# Mutational analysis of a nanobody designed against a DUF3297 family protein

The starting design was a 120-residue nanobody (VHH), modelled with all three complementarity-determining regions (CDRs) against a DUF3297 family protein from an unclassified Hydrogenophaga. All structures and binding effects described here were computed, not measured.

Target sequence: MNDTTSPSRPPLPDHLSIDARSPHHVAAVFEHDIGIHFNGKERFDVVEYCISEGWVKVPSGKTLDRKGNPLLIKLKGQVEAFYK

Starting design: EVQLVESGGGLVQPGGSLRLSCTTSTSISRLLFTGWYRQAPGKQRELVASISSEGITNYADSMKGRFTISRDNARNTVFLEMNNLTTEDTAVYYCNALRMPRPFSLEEYWGQGTQVTVSS

Co-folded model of the target and the binder:
């Protein structure tokens, strides 16, 4: 049974990013815990998604950039987002 | 919360070797990355080496061939073997870990650091 939407929680957008500098950053949604299903399985490593384009961005488990941030990779597939 | 405790720093002569250890309070296979940074006085903190949850290692270009990162999953310990040390390697060395317990939540943890001094 999925969560029940409450009037105080904004609808989750089609495109959402952790990056506060992104035009797809919506600070209000992060006041709540967000869950992601990707190809029917829950994933915990998502930092950005787009439902209509069908992808998520996740840290690569293989390398960091020069500043110590994980390299991000885009995975194509079916995306569902929900409040927990 | 993940706690990181470093050990193995100290004084060493140029050309010498040291082995640093970092013990984590959780399984290192569950951390996205574990690794080492260093910071010399008046300089920016810089990546030395990292090891991913899958065991893939990465090194800053200047450390290749001299430093080796490894891990012991049973002891929740990450190691940095440092060889052919020079005075330019003098710095505080910090253990670092990255974790994502849930979407949109990247957590970063640091140890308190261990001093490495390379001097004649």

Residues are numbered sequentially along each chain, not by an antibody scheme. In CDR3, F104 lay among target residues L16, S17, I18, F30, I34, I36, V47 and Y49, and its backbone hydrogen-bonded to that of target V46. F33 in CDR1 rested on a target loop, spanning G61 to L64 and reaching P70, with CDR2 alongside. Each variant was built from and compared with the best design so far, termed the parent sequence.

## 1. L32T, E54P and L98F

Combining L32T, E54P and L98F, one in each CDR, lowered predicted affinity. Binder positions 32 and 98 still met target P59 and P70, respectively. The proline gave up glutamate's marginal contact with target G61 and K62, and binder F33 also lost K62, suggesting a looser fit against the loop.

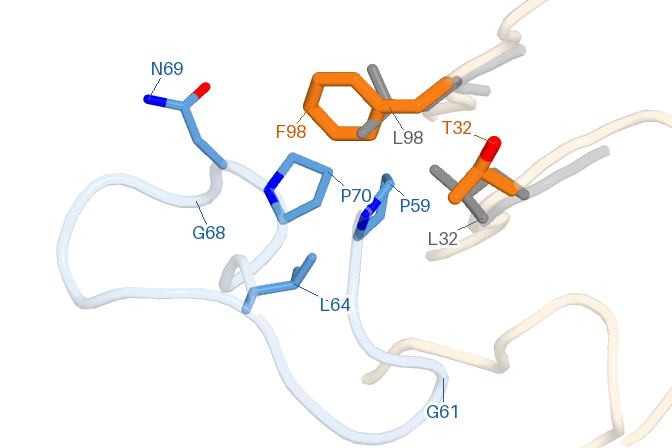
L98F and L32T near target P59, L64 and P70, with old side chains in gray, new ones in orange and target residues in blue. Here and below, any dashes link polar atoms that lie close in one sampled model; some don't hold up in repeat predictions, and the text doesn't count them.

## 2. R102P and P103W

The CDR3 mutations R102P and P103W had a strongly negative predicted effect. Binder R102 had formed a salt bridge with target D33, while P103 lay against target I36 and F44. The variant could not be placed reliably; shifting a proline and adding a bulky ring may have distorted CDR3.

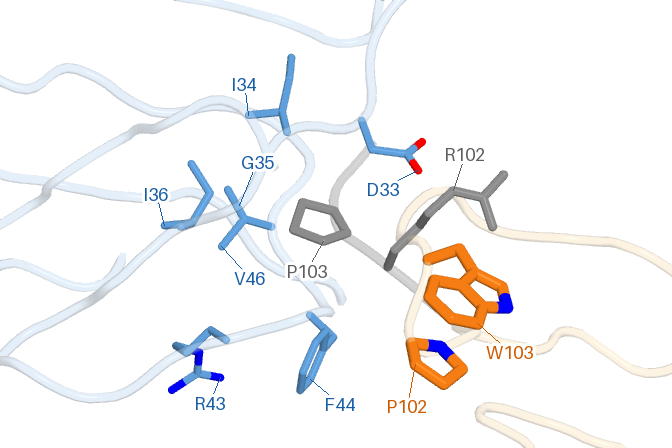
P103W and R102P, overlaid on the parent pose, near target D33, I36 and F44.

## 3. I56T and N58Q

With I56T and N58Q in CDR2, predicted affinity was higher. Threonine preserved the contact with target K62. Whereas asparagine had only grazed target T63 and L64, glutamine lay against T63 and hydrogen-bonded to the L64 backbone. Its longer reach plausibly helped, although neither mutation was tested alone. This variant became the parent sequence.

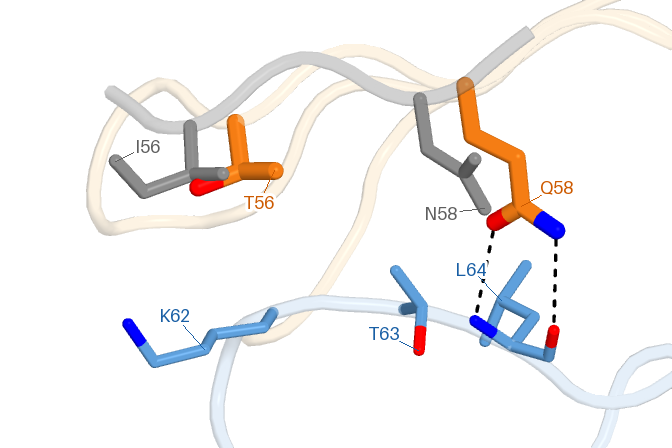
N58Q and I56T beside target K62, T63 and L64.

## 4. F33Y and R102F

Pairing F33Y with R102F left predicted affinity essentially unchanged. The tyrosine gained hydrogen bonds to the target backbone at G61 and K62, and binder L106 reached target P70. However, F102 surrendered the salt bridge to target D33 and only skimmed target F44. Gains and losses may have cancelled, and the parent sequence was retained.

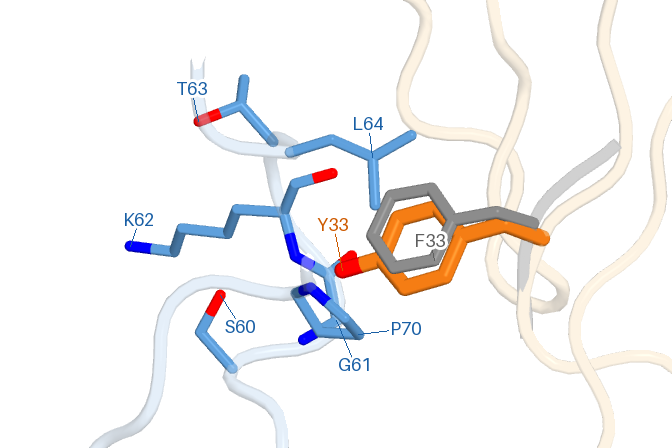
F33Y with target residues S60 to L64 and P70.

## 5. L32Q and S50G

For L32Q in CDR1 with S50G in CDR2, predicted affinity was much lower. Glutamine exchanged leucine's nonpolar contact with target P59 for a glancing one with target D45, and glycine lost serine's faint contact with target L64. Binder F33 also parted from target K62, T63 and P70, suggesting that one or both positions helped to seat its ring.

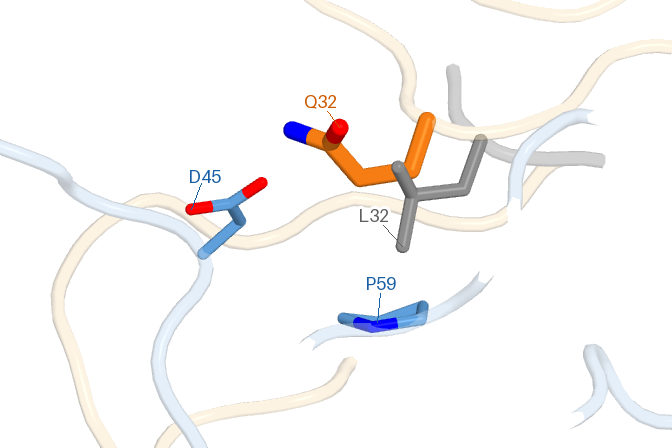
L32Q near target D45 and P59.

## 6. L98F, M100N and E108Q

Together, the CDR3 mutations L98F, M100N and E108Q had a positive predicted effect. The larger F98 reached target L64 as well as P70. N100 stayed against target D45 and P59 but lacked methionine's contact with V47, while position 108 had no stable contact before or after.

Elsewhere, framework Y37 gained a hydrogen bond to the target G68 backbone, and binder E54 and L106 met target K62 and P70, respectively. Broader coverage of the loop may explain the gain, although L98F had also appeared in the unfavorable first variant. All three mutations were carried forward.

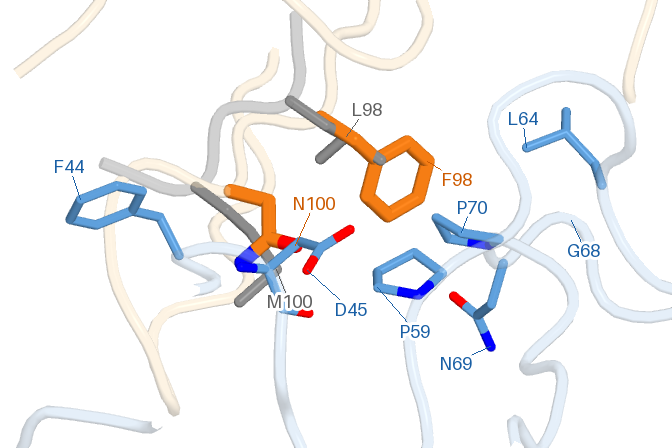
M100N and L98F near target D45, P59, L64 and P70.

## 7. F33P and S52R

Introducing F33P and S52R sharply lowered predicted affinity, and no dependable binding orientation emerged. Proline removed the ring that had covered target S60, K62 to L64 and P70. Arginine replaced a small CDR2 serine hydrogen-bonded to the target G61 backbone, where its bulk, and its positive charge beside target K62, may have been unsuitable.

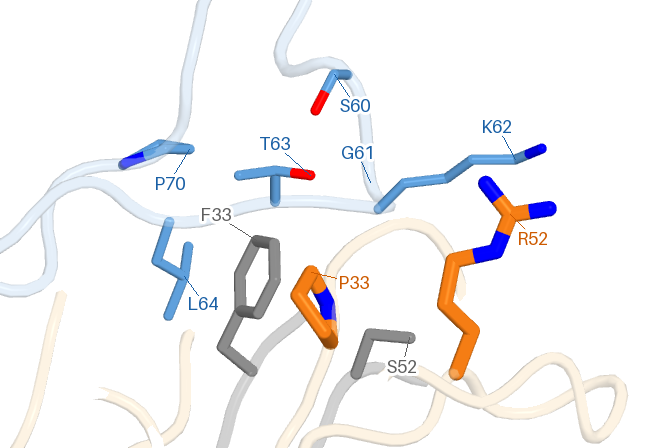
F33P and S52R with target G61, K62, L64 and P70.

## 8. L32H, S50V and F98L

The predicted effect of L32H, S50V and the reversion F98L was strongly negative. Histidine kept target P59 but traded P70 for D45, valine brushed target G61 instead of L64, and L98 held target P70 without reaching L64. The hydrogen bond from binder Y37 disappeared too, consistent with the F98 ring having supported that arrangement.

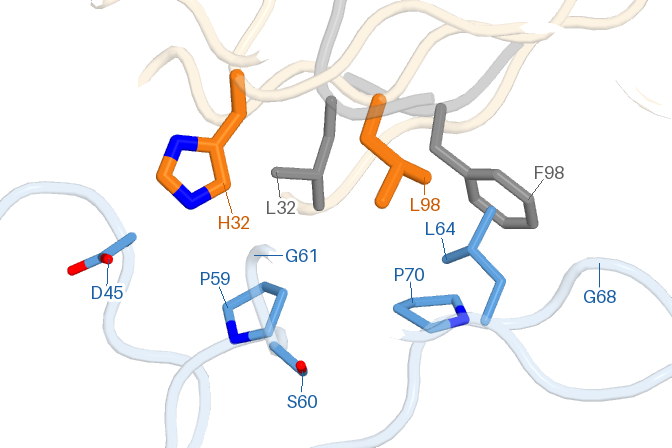
L32H and F98L near target D45, P59, L64 and P70.

## 9. F33L, S50V and L106Y

The variant carrying F33L, S50V and L106Y had far lower predicted affinity. The smaller L33 retained only target L64 and P70, and Y106 in CDR3 kept target P70 but lost P59. Although V50 settled against target L64, binder Y37 lost its hydrogen bond. Reduced coverage of the loop probably outweighed the added contact.

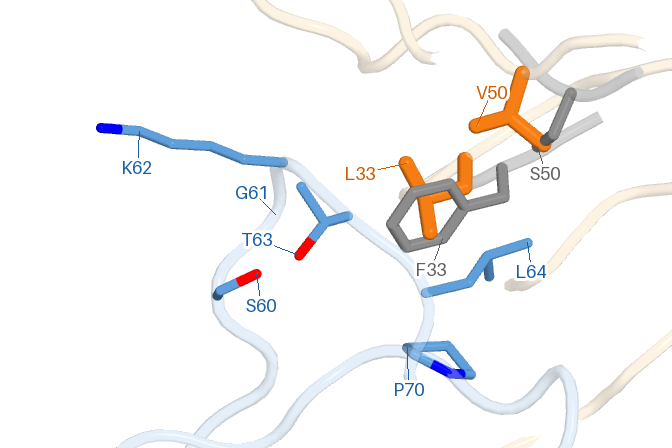
F33L and S50V beside target K62, L64 and P70.

## 10. F33Y, F98L and F104V

When F33Y, F98L and F104V were combined, predicted affinity was much lower. The complex was too uncertain for new contacts to be assigned. Valine may have been too short to fill the target's hydrophobic pocket around I18, F30 and I34, but both rings facing target L64 and P70 had changed as well.

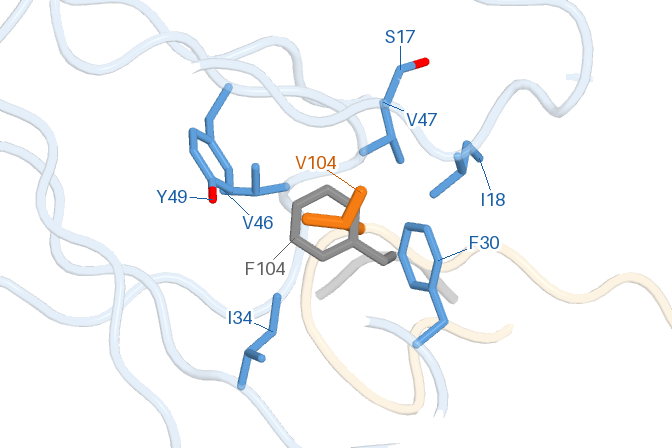
F104V among target I18, F30, I34 and V47.

## 11. L32P and P103E

L32P with P103E produced a large negative predicted effect and left the binding orientation unresolved. Binder L32 had contacted target P59 and P70, and binder P103 had contacted target I36 and F44. Proline could have strained CDR1, while glutamate would have loosened CDR3 and brought a charge to a nonpolar patch.

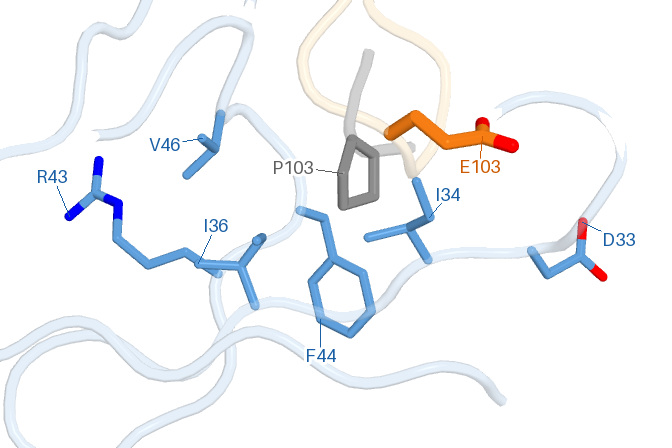
P103E, overlaid on the parent pose, near target D33, I36 and F44.

## 12. N100Y and F104L

Predicted affinity with N100Y and F104L was far lower, and the variant had no reliable placement. Tyrosine may have crowded the site beside target D45 and P59 where asparagine had fitted. Leucine reduced the size of the pocket-filling side chain while keeping it hydrophobic, and this pairing could not separate the two effects.

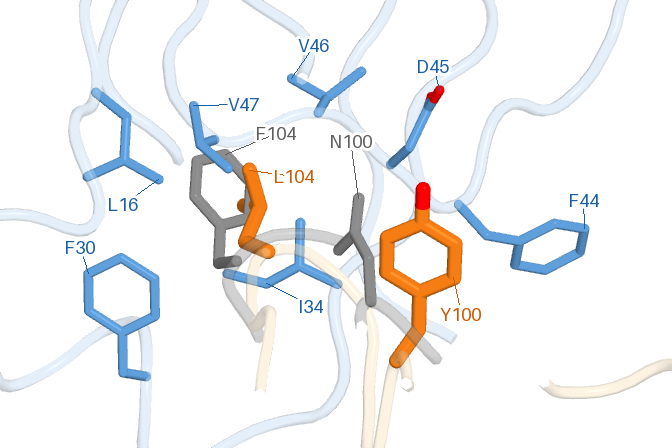
F104L and N100Y near target F30, I34, D45 and V47.

## 13. S53G and L106G

Two mutations to glycine, S53G and L106G, had a strongly negative predicted effect. No trustworthy model of the complex resulted. S53 in CDR2 had scarcely met target G61, whereas L106 had rested on target P59 and P70. Loss of that nonpolar side chain and greater loop flexibility were both plausible causes.

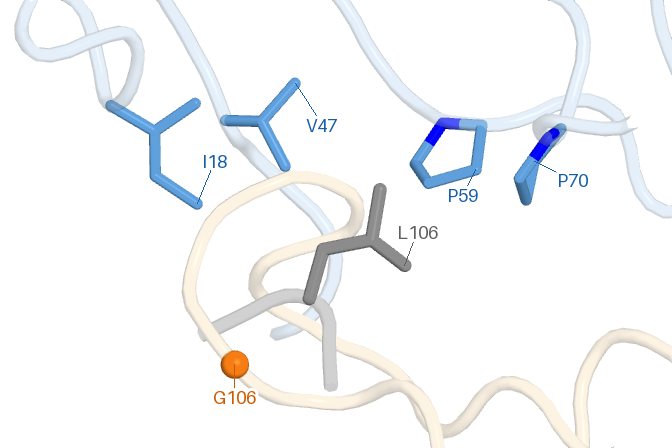
L106G, overlaid on the parent pose, near target I18, V47, P59 and P70.

## 14. F98M and F104I

Replacing two CDR3 rings through F98M and F104I greatly lowered predicted affinity, and the new contacts could not be established. Flexible methionine may have covered target L64 and P70 less well than phenylalanine. Isoleucine, which branches close to the backbone, may have been the wrong shape for the target's pocket.

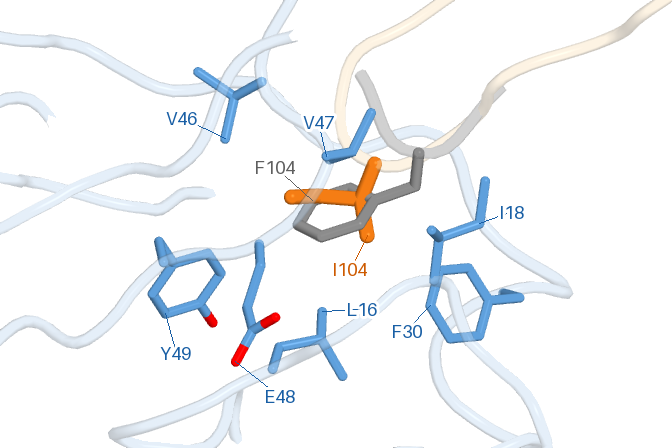
F104I among target L16, I18, F30 and V47.

## 15. F33V and N100R

For F33V with N100R, the predicted effect was large and negative, with no well-defined complex. Valine offered much less surface to the target loop than phenylalanine had. Arginine might in principle have paired with target D45, but any such attraction appeared insufficient to offset its bulk or the missing ring.

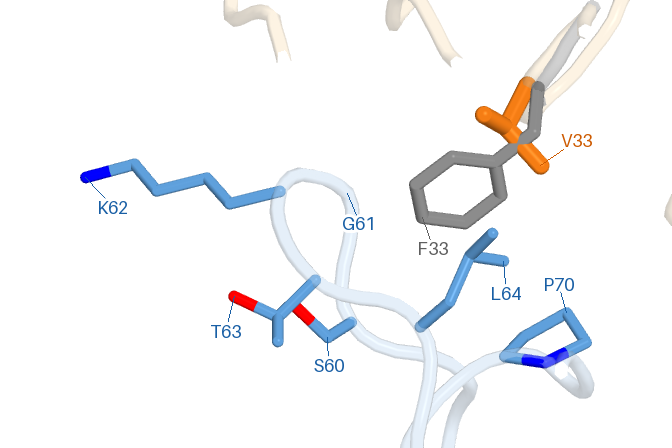
F33V, overlaid on the parent pose, beside target S60 to L64 and P70.

## 16. F104L and E107L

Combining F104L and E107L in CDR3 gave higher predicted affinity. L104 lost target S17 and Y49 but kept L16, I18, F30, I34, I36 and V47, along with the backbone hydrogen bond to V46. Binder L106 gained target I18, while binder N100 lost target P59.

Position 107 made no persistent contact in either form, so the contacts did not fully explain the gain. Leucine's acceptance here suggested that the loss in variant 12 arose from N100Y or from that particular pairing. Both mutations entered the parent sequence.

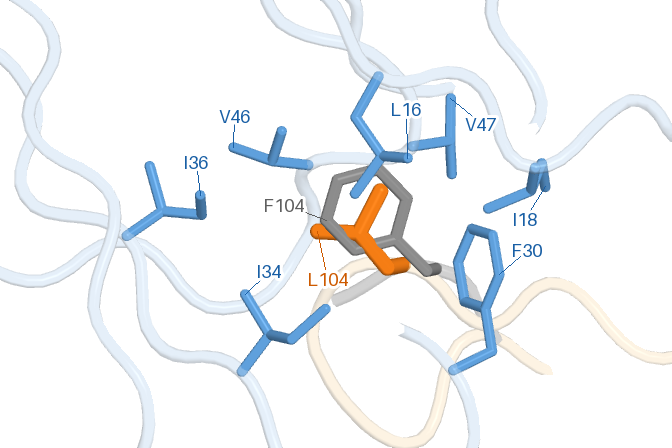
F104L among target L16, I18, F30, I34, I36 and V47.

## 17. F33Y and Q108E

With F33Y and the reversion Q108E, predicted affinity was much lower. Tyrosine again hydrogen-bonded to the target backbone at G61 and K62, E108 grazed target G68, and binder Q58 gained target T63. However, binder L47 and S50 lost target L64, and binder E54 lost target G61. These shifts or the restored negative charge may have contributed, but the contacts did not readily explain so large a drop.

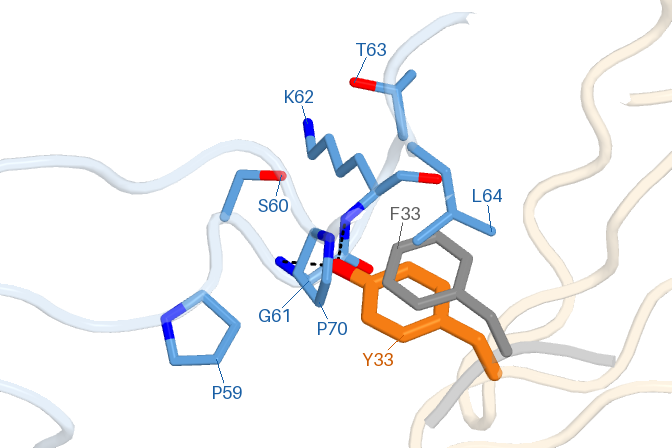
F33Y beside target G61, K62, L64 and P70.

## The final design and what the target favors

Variant 16 was the best design overall, with far higher predicted affinity than the start and a confidently modelled interface. It carried I56T, N58Q, L98F, M100N, F104L, E107L and E108Q.

Final design: EVQLVESGGGLVQPGGSLRLSCTTSTSISRLLFTGWYRQAPGKQRELVASISSEGTTQYADSMKGRFTISRDNARNTVFLEMNNLTTEDTAVYYCNAFRNPRPLSLLQYWGQGTQVTVSS

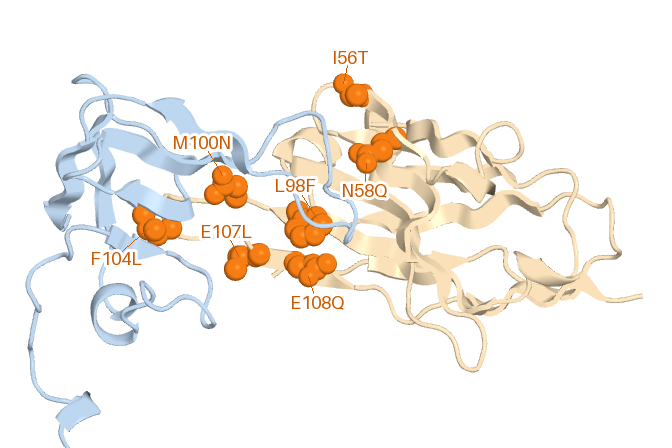
The final complex, with the target in pale blue, the binder in pale orange and side chains that differ from the start as orange spheres.

The predictions favored a binder that engaged both the target's hydrophobic pocket and its P59 to P70 segment. Because mutations always came in groups, preferences at single positions remain inferences. At the pocket, binder position 104 suited leucine or phenylalanine, with its backbone bonded to target V46. It was flanked by P103 against target F44 and by L106 bridging target I18 and P70, while a compact N100 sat beside target D45.

Along the P59 to P70 segment, the predictions favored nonpolar binder side chains: leucine at 32 and phenylalanine at 33 and 98. Around them, binder Y37, S52 and Q58 supplied hydrogen bonds to the target backbone. Uncharged residues at 107 and 108 accompanied predicted gains despite making no stable contact.

The predictions disfavored variants that removed the ring at binder position 33, replaced L32, S50, P103 or L106, put tyrosine or arginine at 100, or put valine or isoleucine at 104. Tyrosine at 33 added hydrogen bonds but never featured in an improved variant, so the predictions favored keeping the nonpolar fit intact and adding polar contacts around it.